The target is a PqqD family protein from unclassified Theionarchaea.

Target sequence: MRLFVVKTGGRTLRVRKEDFGCAILDRDLYVEGNETVYKVLELFSQGKTLEEAIHILAERENASPEEVRKDVLSLIKMFNDFGWFCEFTETEGE

Starting nanobody, numbered sequentially along the chain: EVQLVESGGGVVQPGGSLRLSCVASRITPDPMPGAWYRQTPGNQRDWLATIYPHDTKAYADSVKGRFTVSRDNAKNTVYLQMNSLRPEDTALYYCRDEIRGYWGQGTLVTVSS

The two are predicted to dock like this:
């Protein structure tokens, strides 16, 4: 079964693998992401830090960490629109 | 200034389908991030769906599985495919450019026998 949960900011994201990438449920929000979104969320569910996830993805994709960092940070910015992973881009106490 | 024009609304029976279109008045260098909202009289506009770059799509729980958002960048158009329509889907439907904050004027959808 390809189902896991990721917690962020008091929310619990339920993530399911799909042919197009993944489906994500956050209470009253449903998101369809691509394969990269799935891989990033899976690493966060395993407790990886942002830096660890970037390194792991770069190794798996045989890509430069700099390019992967750019892509991952772009995804985090989009996730912030949903209220997800804002802790990665804000100082504590915001 | 970019103007957004919605179209495709109309009267349809319950269980029917409609496809709404939202055309921006001019092409921009970035893909238009498009969102759909709807409004009934006396209520705030409710967010329904947004399409982001690279095909990420977000939906309100109330419409997931029934509505699909899509974009044709060559036509500078965002679509909302609405299936399995119900009477409670009756509303004025708006598109919005989420980055620039522009709204269209709305297209009316009526679902009734």
């Amino acid at each position: 079964m390809r189902l896991f949960v990721v917690k962020t900011g008091g929310r619990t994201l339920r993530v399911r693998k799909e042919d197009f990438g993944c489906a994500i449920l956050d209470r009253d929000l449903y998101v369809e992401g691509n394969e990269t979104v799935y891989k990033v969320l899976e690493l966060f569910s395993q407790g990886k830090t942002l830096e660890e996830a970037i390194h792991i993805l770069a190794e798996r994709e045989n890509a430069s960490p700099e390019e992967v960092r750019k892509d991952v940070l772009s995804l985090i910015k989009m996730f912030n629109d949903f209220g997800w992973f804002c802790e990665f881009t804000e100082t504590e106490g915001e | 200034e970019v103007q957004l024009v919605e179209s495709g609304g109309g009267v349809v029976q319950p269980g029917g389908s409609l496809r709404l279109s939202c055309v921006a008045s001019r092409i921009t260098p970035d893909p238009m991030p498009g969102a759909w909202y709807r409004q009934t009289p006396g209520n705030q506009r409710d967010w329904l769906a947004t399409i982001y770059p690279h095909d990420t799509k977000a939906y309100a729980d109330s419409v997931k599985g029934r509505f699909t958002v899509s974009r044709d960048n060559a036509k500078n158009t965002v679509y909302l495919q609405m299936n399995s329509l119900r009477p409670e889907d009756t509303a004025l439907y708006y598109c919005r450019d989420e980055i620039r904050g522009y709204w269209g004027q709305g297209t009316l959808v009526t679902v009734s026998s």

All structures and binding outcomes described here come from computation, and none has been measured.

## Mutant 1: p.His54Gly

His54, in the binder's CDR2, only grazes target Asn34. With glycine in its place, the nanobody is expected to be a stronger binder, and this mutant becomes the running best. The backbone of Gly54 forms a hydrogen bond to Asn34. Glycine allows backbone angles that other residues resist, which probably lets the loop turn toward this partner.

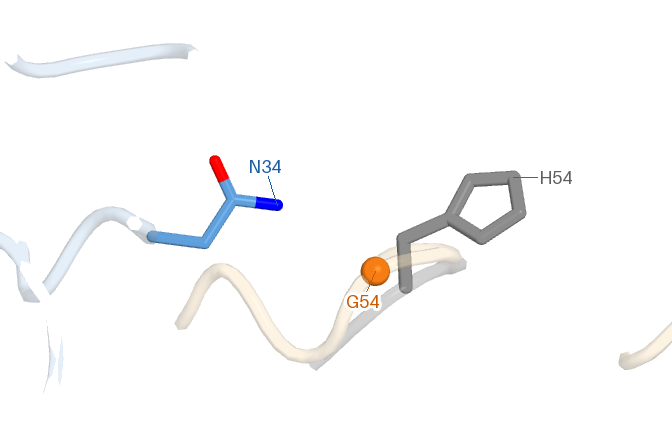
Close-up of p.His54Gly beside target Asn34, with the old side chain gray, the new residue orange and the target blue. The close-ups each come from a single predicted structure, whose polar contacts are dashed; a bond that most other predictions lack is treated as absent in the text.

## Mutant 2: p.Thr56Arg and p.Lys57Trp

Binder Thr56 rests against target Gly33 and Met78, while Lys57 shares a backbone hydrogen bond with target Glu32. Replacing both gives what is expected to be a far weaker binder than the running best. No reliable bound arrangement emerges. The larger side chains may crowd the place where the backbones meet, but their effects cannot be separated.

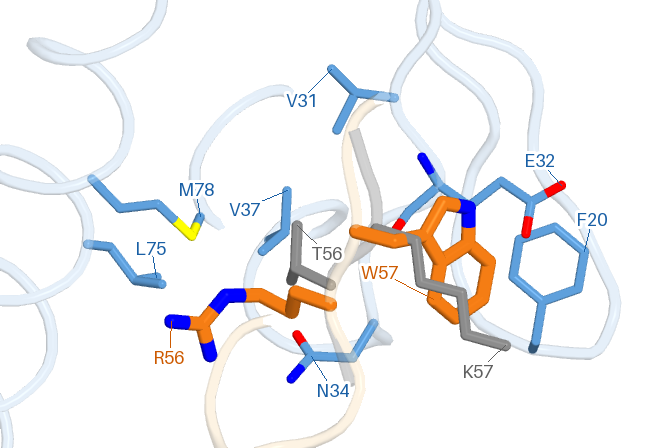
p.Thr56Arg and p.Lys57Trp laid onto the earlier design's pose, with target Phe20, Val31, Glu32, Asn34, Val37, Leu75 and Met78.

## Mutant 3: p.Ala58Ile

The methyl group of binder Ala58 meets Phe82, on a target helix. The isoleucine mutant is expected to be a weaker binder and is set aside. Ile58 touches target Leu29 and Val31 as well as Phe82, so more hydrophobic contact does not ensure a better fit. Its branched side chain may strain the neighboring backbone pairing.

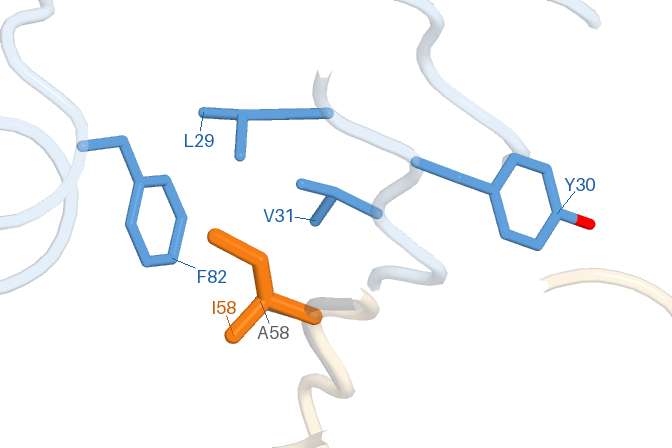
p.Ala58Ile with target Leu29, Tyr30, Val31 and Phe82.

## Mutant 4: p.Tyr52Asn and p.Asp55Pro

Binder Tyr52 lies against the target's helical Met78 and Phe82, and binder Asp55 just brushes target Glu32. A much weaker binder is expected from this pair, and the complex cannot be placed with confidence. Asparagine lacks the broad face of tyrosine, while proline restricts the loop's backbone. Either could be responsible.

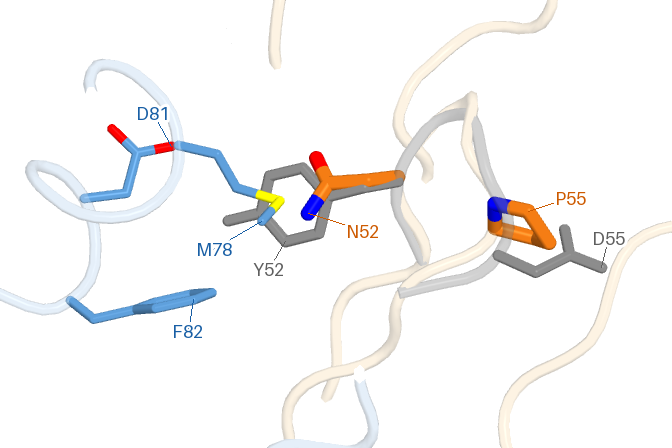
p.Tyr52Asn and p.Asp55Pro laid onto the earlier design's pose, with target Met78, Asp81 and Phe82.

## Mutant 5: p.Thr56Val

This mutation exchanges the hydroxyl of binder Thr56, which sits against target Gly33 and Met78, for a methyl group. The result is expected to be a stronger binder and takes over as the running best, carrying Gly54 and Val56. Valine keeps the same partners and nearly the same shape. The likely advantage is that a nonpolar group costs less to bury beside methionine than a hydroxyl does.

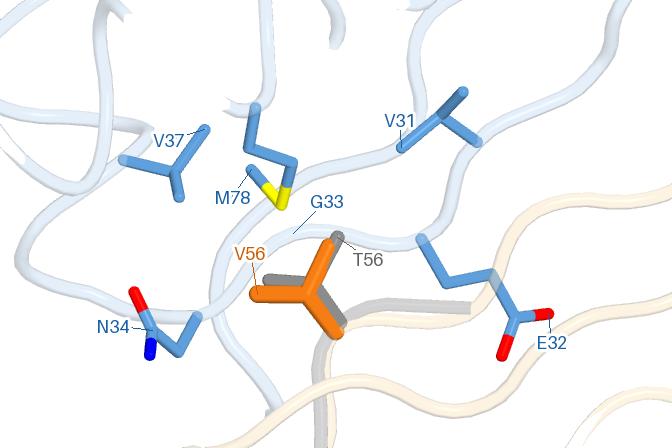
p.Thr56Val with target Val31, Glu32, Gly33, Asn34, Val37 and Met78.

## Mutant 6: p.Tyr59Lys

Binder Tyr59 meets Tyr30, on a target strand, through both backbone hydrogen bonding and side-chain packing. Lysine here is expected to make a weaker binder, so the running best stands. Both kinds of contact persist, and binder Tyr52 gains a hydrogen bond to target Asp81. A flexible chain probably covers Tyr30 less well than a flat ring, and the added bond does not appear to compensate.

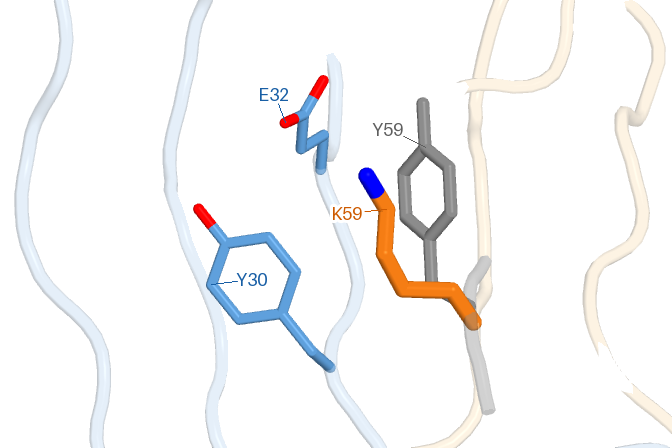
p.Tyr59Lys with target Tyr30 and Glu32.

## Mutant 7: p.Tyr59Phe

Phenylalanine removes only the hydroxyl from binder Tyr59, the partner of target Tyr30. This mutant is expected to be about as strong a binder as the running best, which keeps its tyrosine. Phe59 preserves the backbone bond and the packing with Tyr30, and also touches target Glu32. The ring therefore seems to matter more than the hydroxyl.

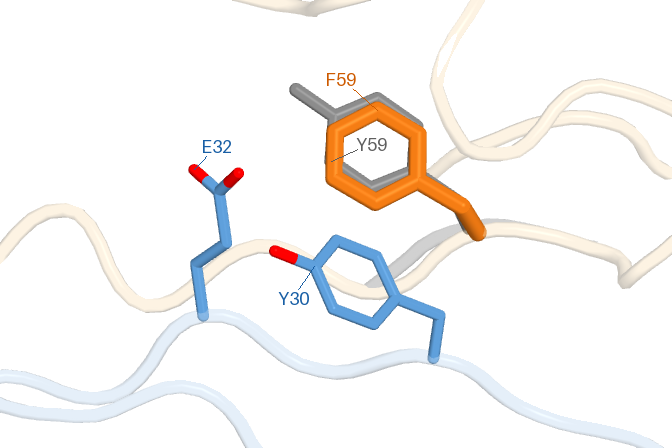
p.Tyr59Phe with target Tyr30 and Glu32.

## Mutant 8: p.Ala58Ile

Binder Ala58, which contacts target Phe82, again becomes isoleucine, now in a design containing Val56. The expectation is a far weaker binder, with no dependable placement on the target. The direction agrees with mutant 3, though the penalty is larger. Val56 may leave less freedom to absorb extra bulk nearby, but no contacts are available to confirm this.

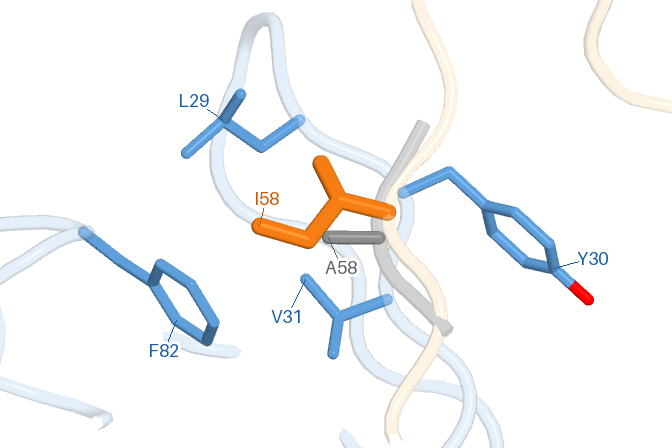
p.Ala58Ile in the Val56 design, with target Leu29, Tyr30, Val31 and Phe82.

## Mutant 9: p.Tyr59Arg

Arginine replaces the ring of binder Tyr59 that lies against target Tyr30. Compared with the running best, the mutant is expected to be a weaker binder and is dropped. Arg59 retains the backbone bond and still touches Tyr30, but the binder's framework residue Lys64 loses its contact with that tyrosine. Repulsion between the positive side chains could contribute, along with the missing ring.

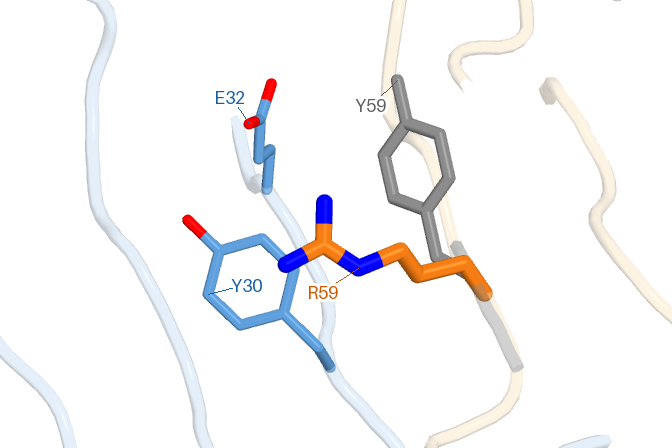
p.Tyr59Arg with target Tyr30 and Glu32.

## Mutant 10: p.Gly54Tyr

Binder Gly54, whose backbone bonds to target Asn34, receives a large aromatic side chain. A weaker binder is expected, and glycine stays. Tyr54 reaches target Met78, but the Asn34 bond disappears and binder Val56 loses touch with target Gly33. Like the original histidine, tyrosine seems to keep the loop from settling as it does with glycine.

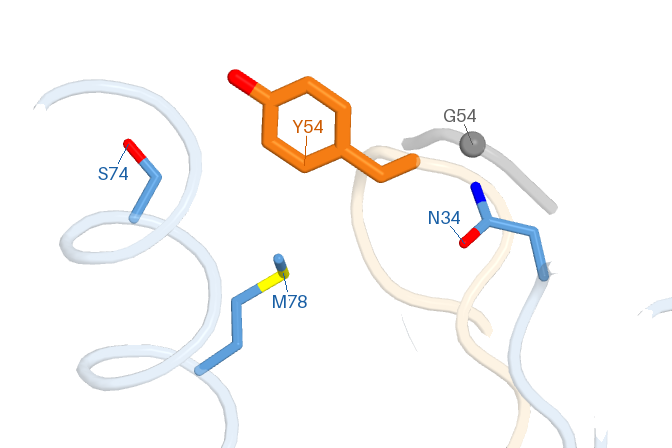
p.Gly54Tyr with target Asn34, Ser74 and Met78.

## Mutant 11: p.Tyr52Ile

Isoleucine takes the place of binder Tyr52, which spans target Met78 and Phe82. The mutant is expected to be a much weaker binder and yields no trustworthy model of the complex. Hydrophobic character alone is apparently insufficient. A shorter, branched side chain probably cannot reproduce the flat surface that tyrosine offers to methionine sulfur and a phenyl ring.

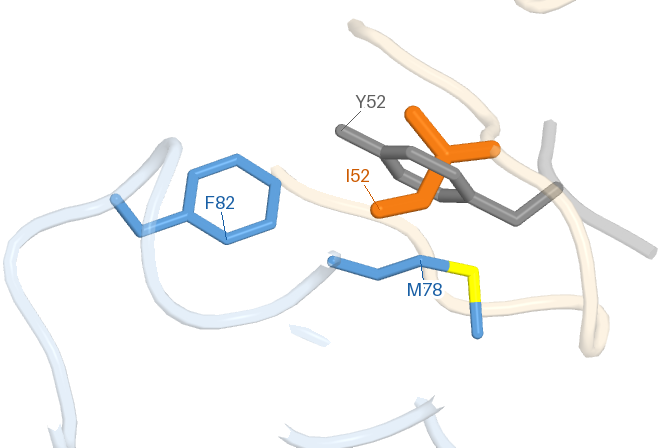
p.Tyr52Ile with target Met78 and Phe82.

## Mutant 12: p.Tyr52Lys

Here the binder's Tyr52, in contact with target Met78 and Phe82, becomes long and positively charged. This is expected to make a far weaker binder, whose position on the target is uncertain. Lysine could in principle pair with nearby target Asp81, but that possibility does not appear to offset the loss of the ring.

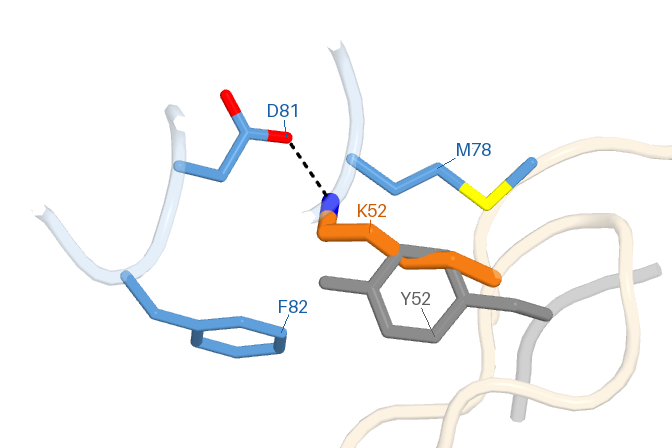
p.Tyr52Lys with target Met78, Asp81 and Phe82.

## Mutant 13: p.Tyr52Asp

Aspartate puts a short, acidic side chain where binder Tyr52 covers target Met78 and Phe82. Relative to the running best, a far weaker binder is expected, and no convincing complex forms in the model. Besides removing the aromatic surface, the mutation would leave a charge against a nonpolar patch, close to the target's likewise negative Asp81.

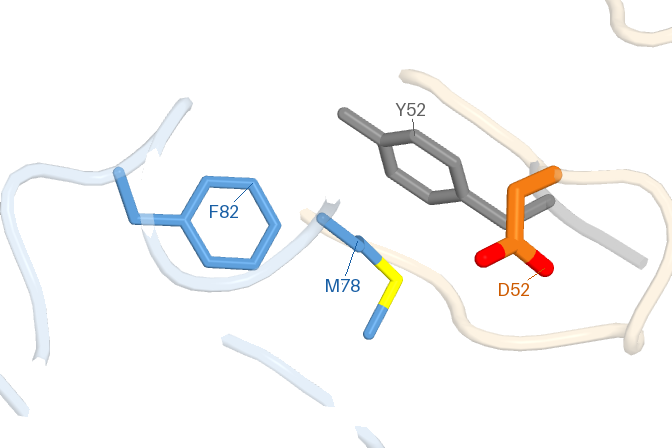
p.Tyr52Asp laid onto the earlier design's pose, with target Met78 and Phe82.

## Mutant 14: p.Lys57Tyr

Binder Lys57 engages target Glu32 through a backbone hydrogen bond. With tyrosine there, the nanobody is expected to be a much weaker binder and has no well-defined docking position. The contacts do not explain this, since tyrosine has the same backbone groups. Lysine's charge may help near the acidic Glu32, or an aromatic ring may fit poorly; either idea also suits mutant 2.

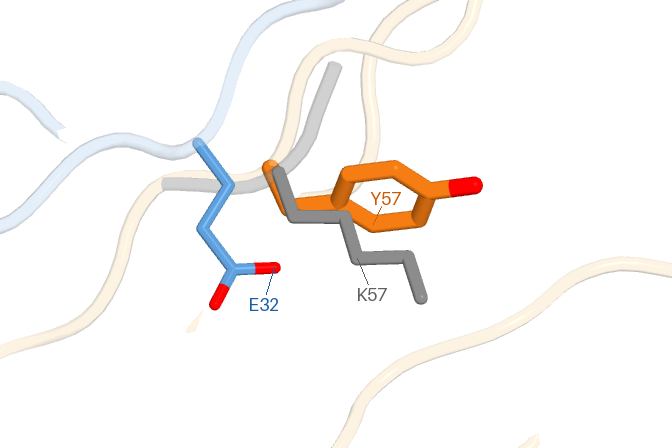
p.Lys57Tyr with target Glu32.

## Mutant 15: p.Tyr52Leu and p.Tyr59Trp

Two binder tyrosines change together: Tyr52, against target Met78 and Phe82, and Tyr59, against target Tyr30. The double mutant is expected to be a far weaker binder, with no credible bound model. Losing the ring at position 52 could suffice, given the single mutants there, so the result says little about tryptophan at position 59.

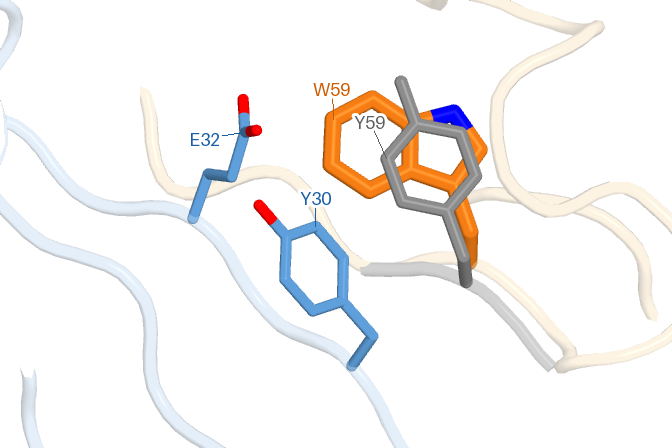
The p.Tyr59Trp mutation of this pair, with target Tyr30 and Glu32.

## Mutant 16: p.Tyr59Asn

A small amide replaces the ring of binder Tyr59, which lies on target Tyr30 beside their backbone bond. The expected result is a much weaker binder that cannot be reliably positioned. Lysine and arginine can still lay long chains against Tyr30, whereas asparagine is probably too short and polar. It also favors extended strands less than tyrosine does.

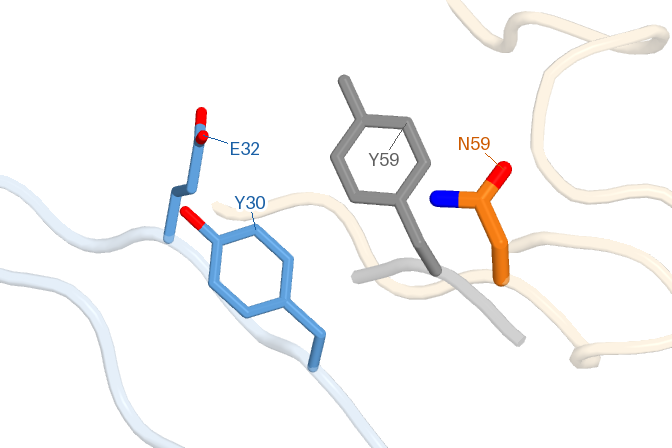
p.Tyr59Asn with target Tyr30 and Glu32.

## Mutant 17: p.Tyr52Met and p.Ala58Leu

Binder Tyr52 and Ala58 both touch target Phe82, and Tyr52 also meets Met78. With methionine and leucine in their places, the design is expected to be a far weaker binder, and its bound arrangement is unresolved. The pair removes the ring at position 52 and adds bulk at 58. Both kinds of change are unfavorable in single mutants, so neither can be singled out.

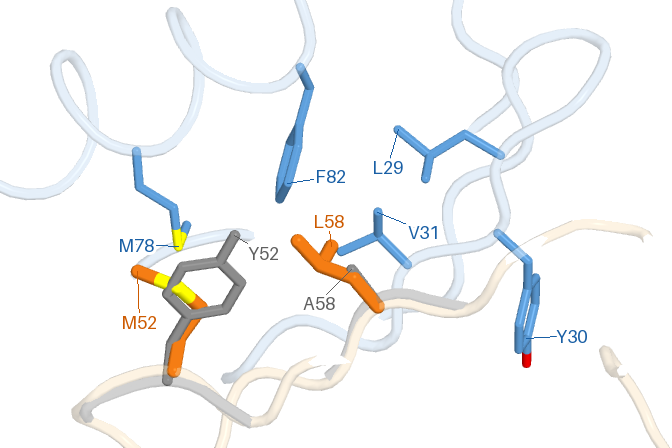
p.Tyr52Met and p.Ala58Leu laid onto the earlier design's pose, with target Leu29, Tyr30, Val31, Met78 and Phe82.

## Mutant 18: p.Pro33Arg and p.Pro53Glu

Neither binder Pro33, in CDR1, nor Pro53, in CDR2, keeps a consistent contact with the target. Changing both is expected to give a stronger binder, which becomes the running best. Arg33 forms a salt bridge with target Asp81, Glu53 lightly touches target Met78, and binder Tyr59 now also rests on target Glu32. The charge pair is a plausible source of the gain, but removing prolines may also relax the loops, and neither mutation is tested alone.

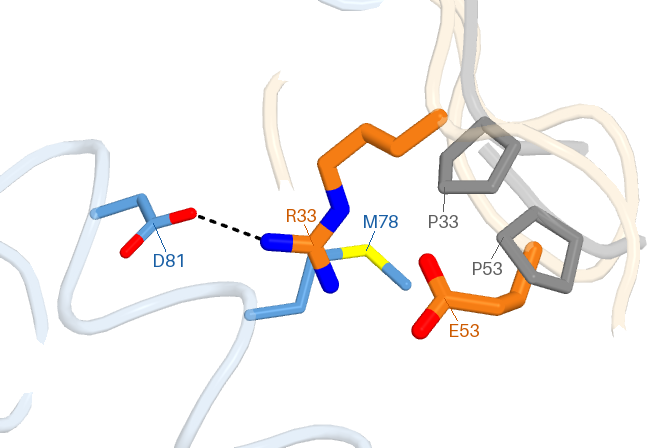
p.Pro33Arg and p.Pro53Glu with target Met78 and Asp81.

## Mutant 19: p.Tyr52Glu and p.Tyr59Val

In the running best, binder Tyr52 covers target Met78 and Phe82, while Tyr59 bonds to the backbone of target Tyr30 and lies against Tyr30 and Glu32. Replacing both is expected to produce a far weaker binder, without a dependable bound structure. Arg33 and Glu53 apparently cannot make up for losing both rings, though each loss's share is unknown.

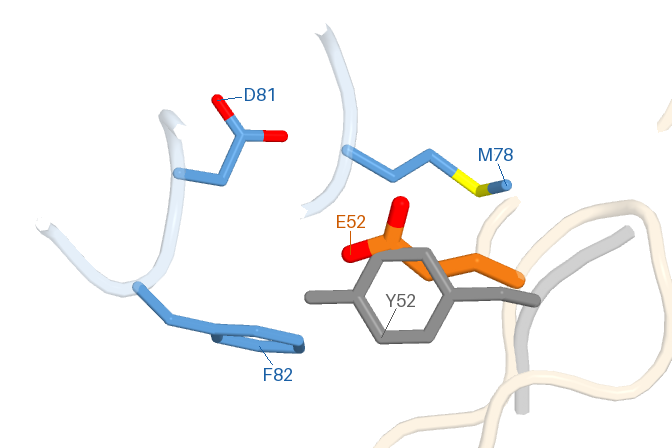
p.Tyr52Glu, one mutation of this pair, with target Met78, Asp81 and Phe82.

## What the target wants from a binder

The best design overall is mutant 18, which carries p.Pro33Arg, p.Pro53Glu, p.His54Gly and p.Thr56Val. It is expected to be a far stronger binder than the starting nanobody, and its interface is modelled with confidence.

Final sequence: EVQLVESGGGVVQPGGSLRLSCVASRITPDPMRGAWYRQTPGNQRDWLATIYEGDVKAYADSVKGRFTVSRDNAKNTVYLQMNSLRPEDTALYYCRDEIRGYWGQGTLVTVSS

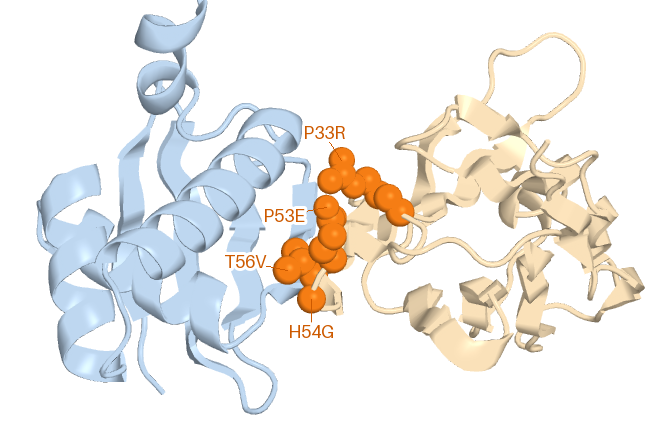
The whole final complex, with the target pale blue, the binder pale orange and the side chains that differ from the start as orange spheres.

The predictions favor a binder that pairs its backbone with the edge of a target strand while covering the adjacent helix. Binder Lys57, Tyr59 and Asp61 bond to the backbone of target Glu32, Tyr30 and Asp28, respectively. Framework residues Trp47 and Lys64, neither of them varied, add contacts with target Leu29 and Tyr30.

On the helical side, the preferred binder residues are tyrosine at 52 over target Met78 and Phe82, a compact nonpolar valine at 56 against Gly33 and Met78, and a small alanine at 58 against Phe82. Along the strand, binder position 59 does best with tyrosine or phenylalanine, and 57 is best left as lysine. Glycine at 54 allows a backbone bond to target Asn34. Arginine at 33, facing target Asp81, is favored in combination with glutamate at 53.

The predictions argue against nonaromatic residues at binder position 52, charged or small polar residues at 59, aromatic residues at 57, and bulk at 54 or 58. At those two small positions, a larger side chain can reach new partners and still give a weaker predicted binder.